Engineer: The target is a DUF2911 domain-containing protein from Gemmatimonadota.

Target sequence: MRSLTSSRYLALLVPATIGLVAAARTPTARLSGPPWISIEYPANPLDGTTRGAYLLVHAFHHGTPVQSPVRGTAEGLVAGERKSITLRFDTTSRPGVYALRKQWNDDGVWSLLISVEQHTDDVAQALVELSADGGVSAVRVPTRLERGWTIPRRVTAQEVEQSLQSRAPRTAQARR

Starting minibinder: MISLEEAAERIRRSKERGDYEVFVSPFYSLDPGPVIVTLRARDTGELLEAVMTREKADELLAA

Co-folded model of the target and the binder:
Amino acid sequence: MRSLTSSRYLALLVPATIGLVAAARTPTARLSGPPWISIEYPANPLDGTTRGAYLLVHAFHHGTPVQSPVRGTAEGLVAGERKSITLRFDTTSRPGVYALRKQWNDDGVWSLLISVEQHTDDVAQALVELSADGGVSAVRVPTRLERGWTIPRRVTAQEVEQSLQSRAPRTAQARR
Amino acid sequence: MISLEEAAERIRRSKERGDYEVFVSPFYSLDPGPVIVTLRARDTGELLEAVMTREKADELLAA
């Protein structure tokens, strides 16, 4: 029953995979690049094992759910003070699906930096921007082109700071 | 994960007979991302998921 989502992810990855296969020694050794991250928001209320989750993190490799380590921080700007909270993620009964429950305060501006890590070298990251009402307003999964492949890259520290500054309350600060 | 055709069928049955509970969440993968539609069979509690465009989900769920 994963064929539709897997087919779409496989189709999205096939052009990037072709470039890697042309340049790589063996596709099985690398599996066509790093893991993939997707953010489900809001978390569906129909799965009792994820009840109360703020969002769900989906980890994929070659379109197949994988149980890769998921880590993250909530990056905040509260009354002009930078905050960083290490986030705790719960595994679920569904492979490759992780639950995040709210762990930051309502005050301030927040962005979530969430990572799926296959190994130390292979990371996909999502930068999740929160609106003033506490919901998700944007999710960015930065990528780069490598030898014809679209692959995930790390979010930069500048991208995190720009995310917070552009949404700082009562500041007419230029977006950078 | 079920196909779009399978999801459409179950959404129709849910509208006609109440066979499924249906919930739609944005599913951010790349910008812009699709949605994920979760269905729960009322009789068994079985969970099914389908990924589709927001436009297609709106089309299938329209009254």

Analyst: All structures and binding effects here are predictions and may be mistaken.

Engineer: What does T38M do in the binder's second strand?

Analyst: It is predicted to bind far worse. The threonine rests against the target's N44 and L46, and with methionine the binder has no reliable placement. A short, branched side chain may suit this spot better than a long, flexible one.

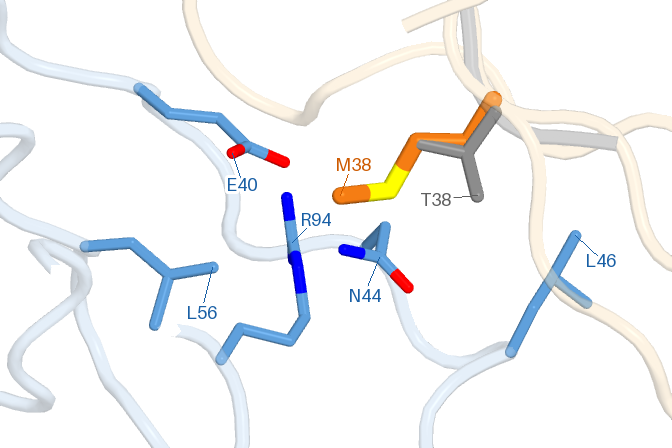
T38M near the target's N44 and L46, with the old side chain gray, the new one orange and target residues blue. Throughout, dashed lines are the polar contacts of just the one model drawn; the text counts only contacts that most of the models share.

Engineer: And R54Q, in the second helix?

Analyst: The modelled interface improves, making this the running best. Neither arginine nor glutamine holds a steady contact with the target. The binder shifts, but the contacts don't explain the gain.

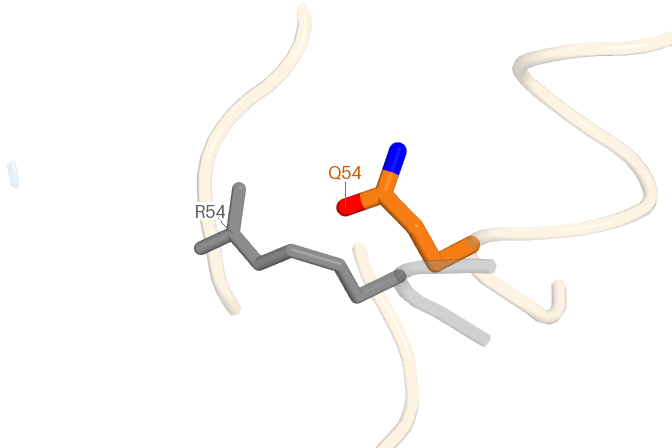
R54Q, with no target residue near enough to draw.

Engineer: Keeping Q54, what about S25A, D31G and I36L?

Analyst: That design comes out far behind in the prediction, with no dependable pose. Binder S25 lies against target E40 and hydrogen-bonds to the backbone of P42, which alanine's side chain cannot do. Binder I36 also meets E40, while D31 has no lasting partner. No single mutation can be blamed.

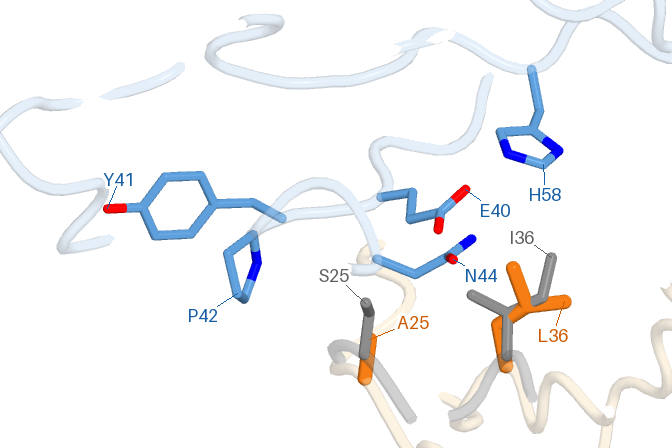
S25A and I36L beside the target's E40, Y41 and P42.

Engineer: How does Y28F fare in the first strand?

Analyst: Predicted binding is far worse, and the binder's placement becomes uncertain. The tyrosine forms a backbone hydrogen bond with target I39 and sits against I39 and V139. Phenylalanine keeps the ring and backbone, so the hydroxyl may matter, though no listed partner accounts for that.

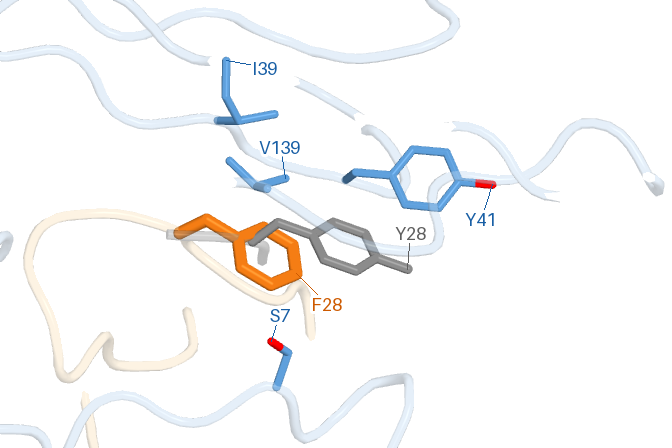
Y28F with the target's I39, Y41 and V139.

Engineer: What about T38M now that Q54 is present?

Analyst: The modelled interface deteriorates sharply. Threonine's fit against target N44 and L46 again gives way to an unresolved pose, so the helix mutation offers no rescue.

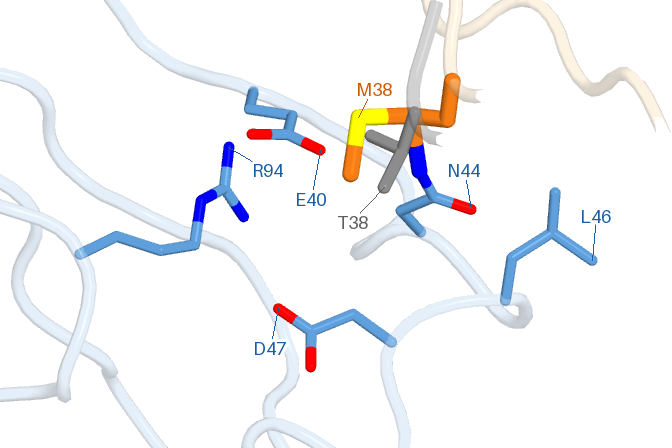
T38M near the target's N44, L46 and D47.

Engineer: What happens with L30A, in the loop after the first strand?

Analyst: It falls far behind the running best in the prediction. Leucine makes hydrophobic contact with target W36 and V141, and the alanine design finds no convincing position. This particular binder may depend on that contact.

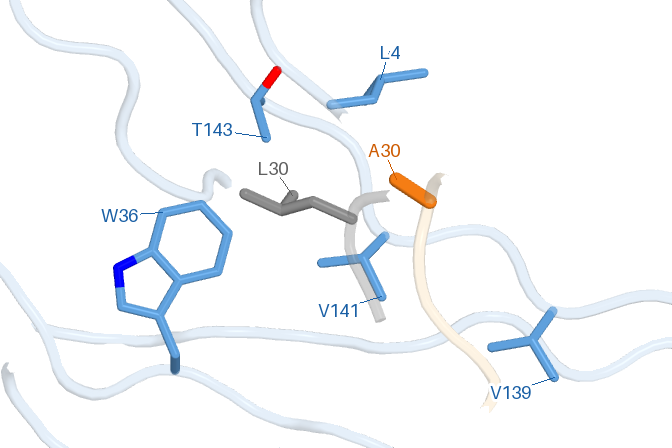
L30A beside the target's W36 and V141.

Engineer: Suppose we combine F23Y, L30E and I36E.

Analyst: The design is predicted to bind far worse, without a trustworthy pose. Binder F23 covers the target loop at P42, N44, P45 and L46, and tyrosine adds a hydroxyl there. The glutamates put charge where L30 met target W36 and V141, and where I36 met the already negative E40. Either could be costly, but the effects aren't separable.

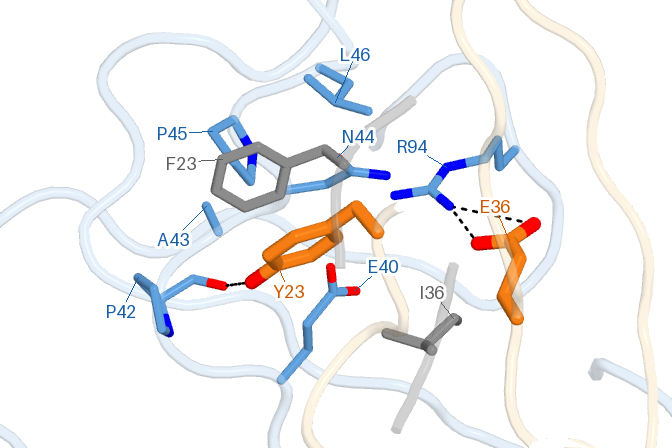
F23Y and I36E near the target's E40, P42, N44 and L46.

Engineer: And E21D, F23N and D31V together?

Analyst: These come out ahead in the prediction and join Q54 in the running best. In the first strand, the shorter D21 still touches target L46, and N23 keeps N44, P45 and L46 while giving up P42. Loop position 31 still has no steady partner. As the binder shifts, its L47 gains target R94 and its L30 leaves V141. An aromatic ring at 23 appears dispensable, though the credit belongs to the set.

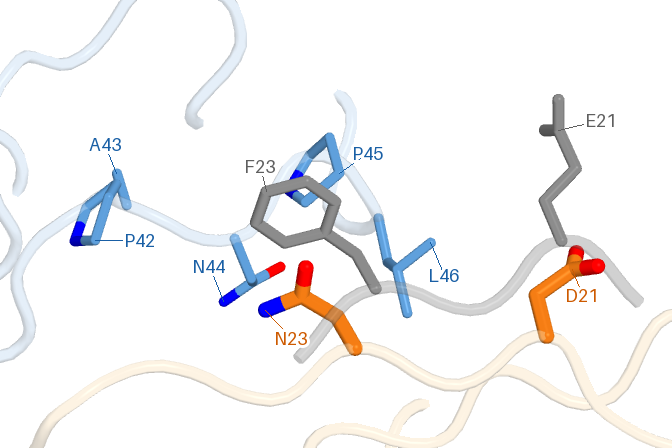
F23N and E21D along the target's P42, N44, P45 and L46.

Engineer: How does T38M behave with those changes?

Analyst: Modelled binding is far worse. Threonine still nestles against target N44 and L46, whereas methionine leaves the docking undetermined. Smaller side chains at 21 and 23 don't seem to accommodate it.

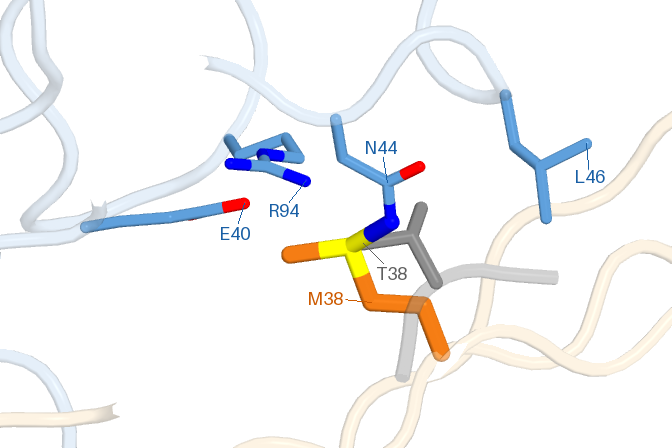
T38M with the target's N44, L46 and R94.

Engineer: What about R10H, L30E and L47M?

Analyst: The modelled interface deteriorates greatly, and no pose is credible. Binder L30 now meets target W36 and T143, while binder L47, in the third strand, meets L46, D47 and R94. Charging one leucine or making the other more flexible could disturb that packing. R10, in the first helix, has no regular contact, but can't be cleared.

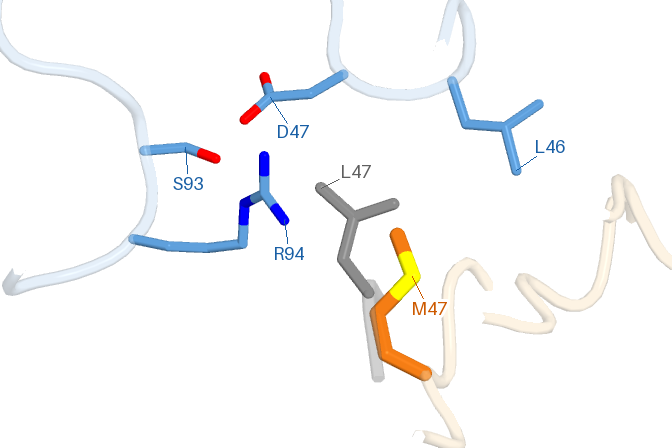
L47M near the target's L46, D47 and R94.

Engineer: How about E5L, S25D and Y28K?

Analyst: This design lands far behind in the prediction, with no settled placement. Aspartate replaces the hydrogen-bonding serine with a negative charge near target E40. Lysine replaces the ring lying on the target's hydrophobic I39 and V139. Both are plausible costs, though neither is isolated from the change at binder E5, which has no steady contact.

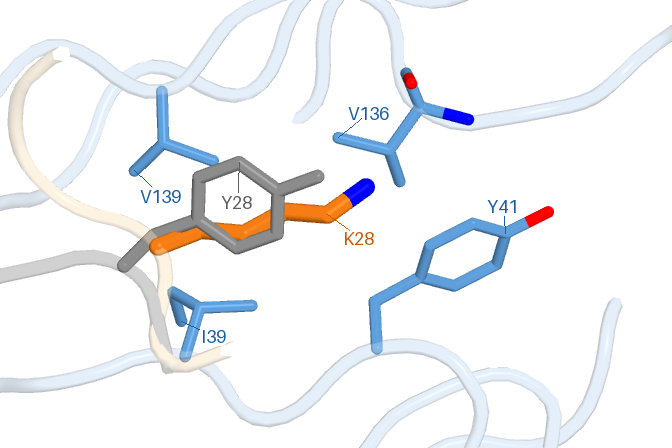
Y28K beside the target's I39, Y41 and V139.

Engineer: What does L30A do in the current binder?

Analyst: It is predicted to bind better and becomes the running best. Leucine touched target W36 and T143; after a shift in pose, alanine touches W36 and V141. The small side chain may let the loop settle differently. The same mutation fared far worse before E21D, F23N and D31V, so its effect appears to depend on that background.

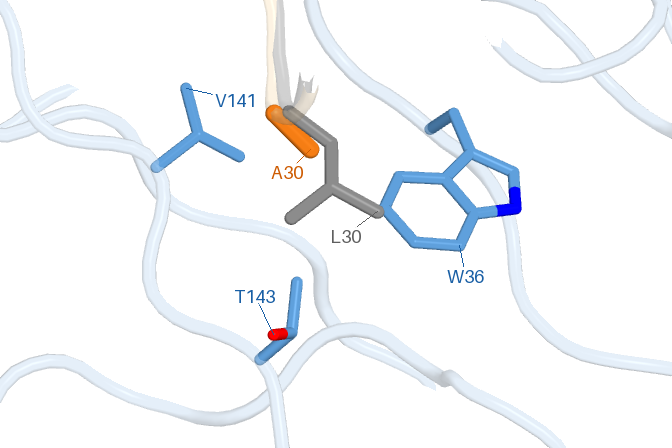
L30A with the target's W36, V141 and T143.

Engineer: With A30 kept, what about D19E, T38M and L48F?

Analyst: The design comes out behind in the prediction. Methionine keeps target N44 and L46 and reaches D47 and R94, while positions 19 and 48 stay out of steady contact. The binder moves: its N23 gains a hydrogen bond to target N44, and its P26 meets P42. But binder P26 loses its backbone bond to Y41, S25 leaves E40, and L47 leaves R94. Those losses may outweigh the gains.

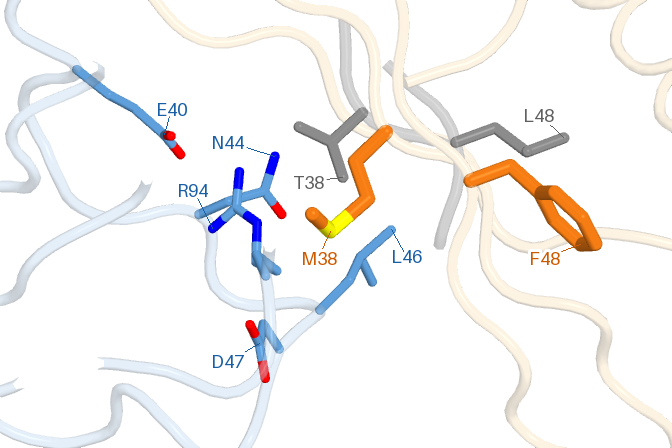
T38M and L48F, with the target's N44, L46, D47 and R94.

Engineer: And Y28W, R40E and V51A?

Analyst: Predicted binding is far worse, with no clear docking position. Tryptophan puts a larger ring where tyrosine fits target I39 and V139. Binder R40 lies on target L46 and hydrogen-bonds to its backbone, a donor role glutamate cannot fill. V51 has no stable target contact, and the individual costs are unknown.

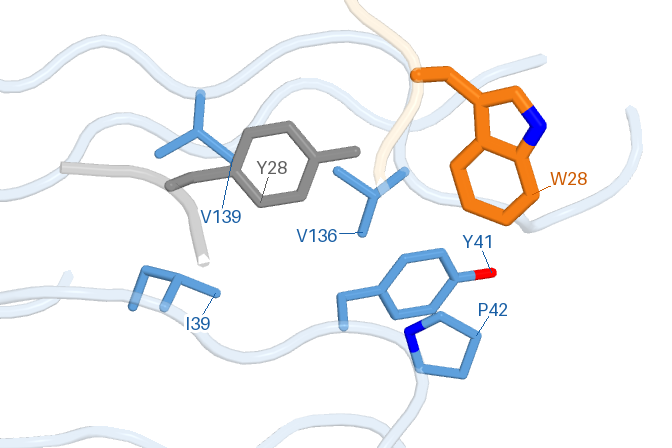
Y28W near the target's I39, Y41 and V139.

Engineer: What does T38M do alone alongside A30?

Analyst: The modelled interface deteriorates severely, although the binder does dock. Methionine adds target D47 to N44 and L46. Binder N23 gains hydrogen bonds to N44, and P26 meets P42, but binder L47 and E49 stop packing against target R94. The longer side chain may displace better interactions, so reaching further needn't help.

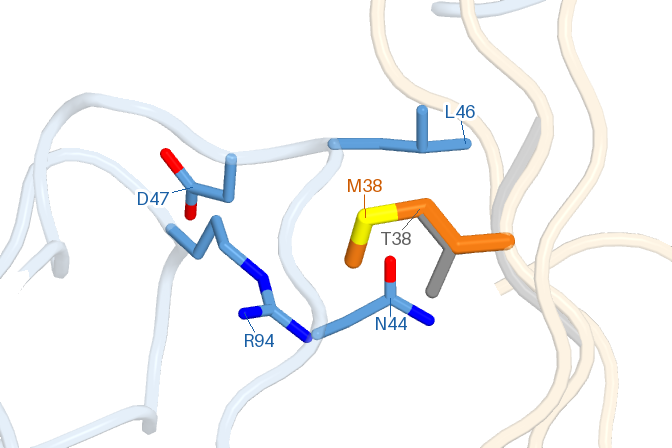
T38M beside the target's N44, L46, D47 and R94.

Engineer: What about E6R, S25A and V31R?

Analyst: That design is predicted to bind worse. Alanine only grazes target E40, Y41 and P42, losing serine's hydrogen bond to the P42 backbone, and the pose moves. Positions 6 and 31 lack steady contacts before and after. The missing hydroxyl is a likely cause, though the added positive charges could contribute.

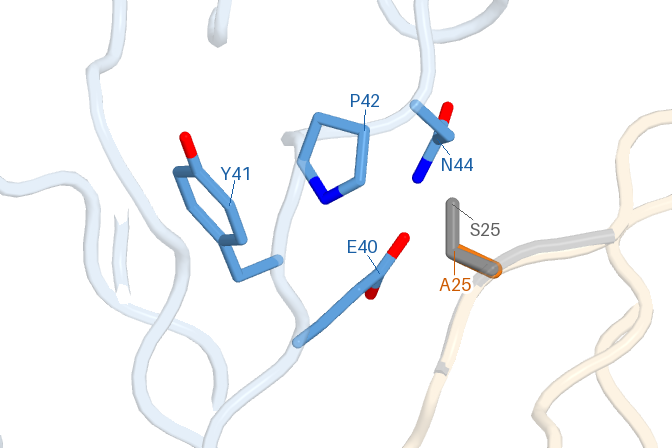
S25A with the target's E40, Y41 and P42.

Engineer: How do N23M, F27T and V31I fare?

Analyst: They trail far behind in the prediction, leaving the pose in doubt. Binder F27 spans target S38, E40, H58 and F60, a surface threonine is probably too small to cover. Methionine also replaces the compact asparagine against target N44, P45 and L46, and position 31, without a steady partner, grows slightly. F27T is a suspect, but isn't isolated.

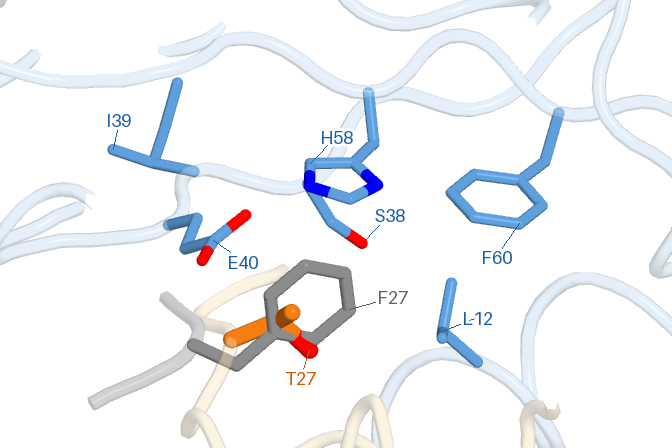
F27T near the target's S38, E40, H58 and F60.

Engineer: And A57Y, in the second helix?

Analyst: Predicted binding is about the same, so the running best stands. The pose shifts, but neither side chain engages the target consistently.

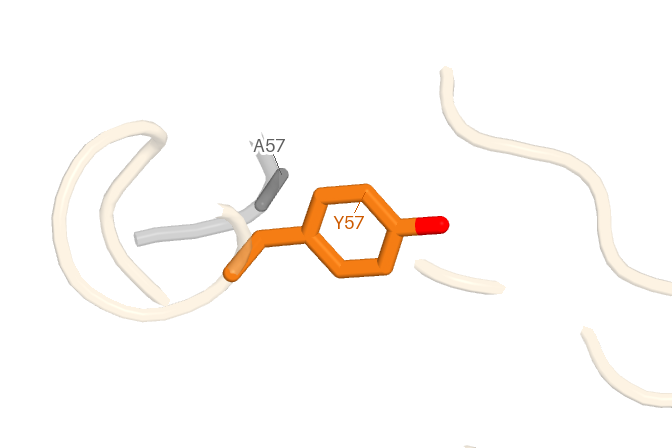
A57Y, with no target residue within drawing range.

Engineer: Which design is best overall?

Analyst: The one carrying E21D, F23N, L30A, D31V and R54Q. It is predicted to bind far better than the start, with a confidently modelled interface.

Its sequence: MISLEEAAERIRRSKERGDYDVNVSPFYSAVPGPVIVTLRARDTGELLEAVMTQEKADELLAA

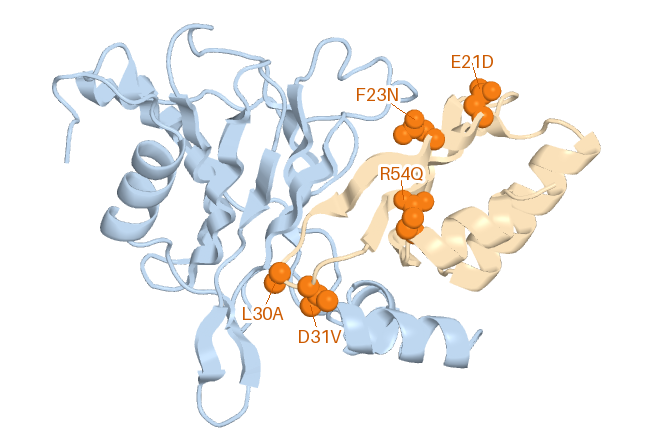
The final complex, with the target pale blue, the binder pale orange and changed side chains as orange spheres.

Engineer: So what does this target want from a binder?

Analyst: The predictions favor a first strand that pairs with the target, with backbone hydrogen bonds from binder P26 to Y41 and binder Y28 to I39. Along it, they favor tyrosine at 28 against target I39 and V139, and probably a broad ring at 27 over H58 and F60. Serines at 25 and 29 supply small hydrogen-bonding groups for the target's P42 backbone and S38. Alanine at 30 suits target W36 and V141, but only with D21, N23 and V31 present in these designs.

Around target L46, the favored binder has compact D21, N23 and T38, with R40 bonding to the backbone. Its L47 packs against target R94, and its E49 forms a salt bridge there.

The clearest things to avoid are methionine at 38 and phenylalanine at 28. Combined mutations also argue, less directly, against losing S25 or R40, shrinking F27, putting lysine or tryptophan at 28, and placing acidic side chains at 25, 30 or 36.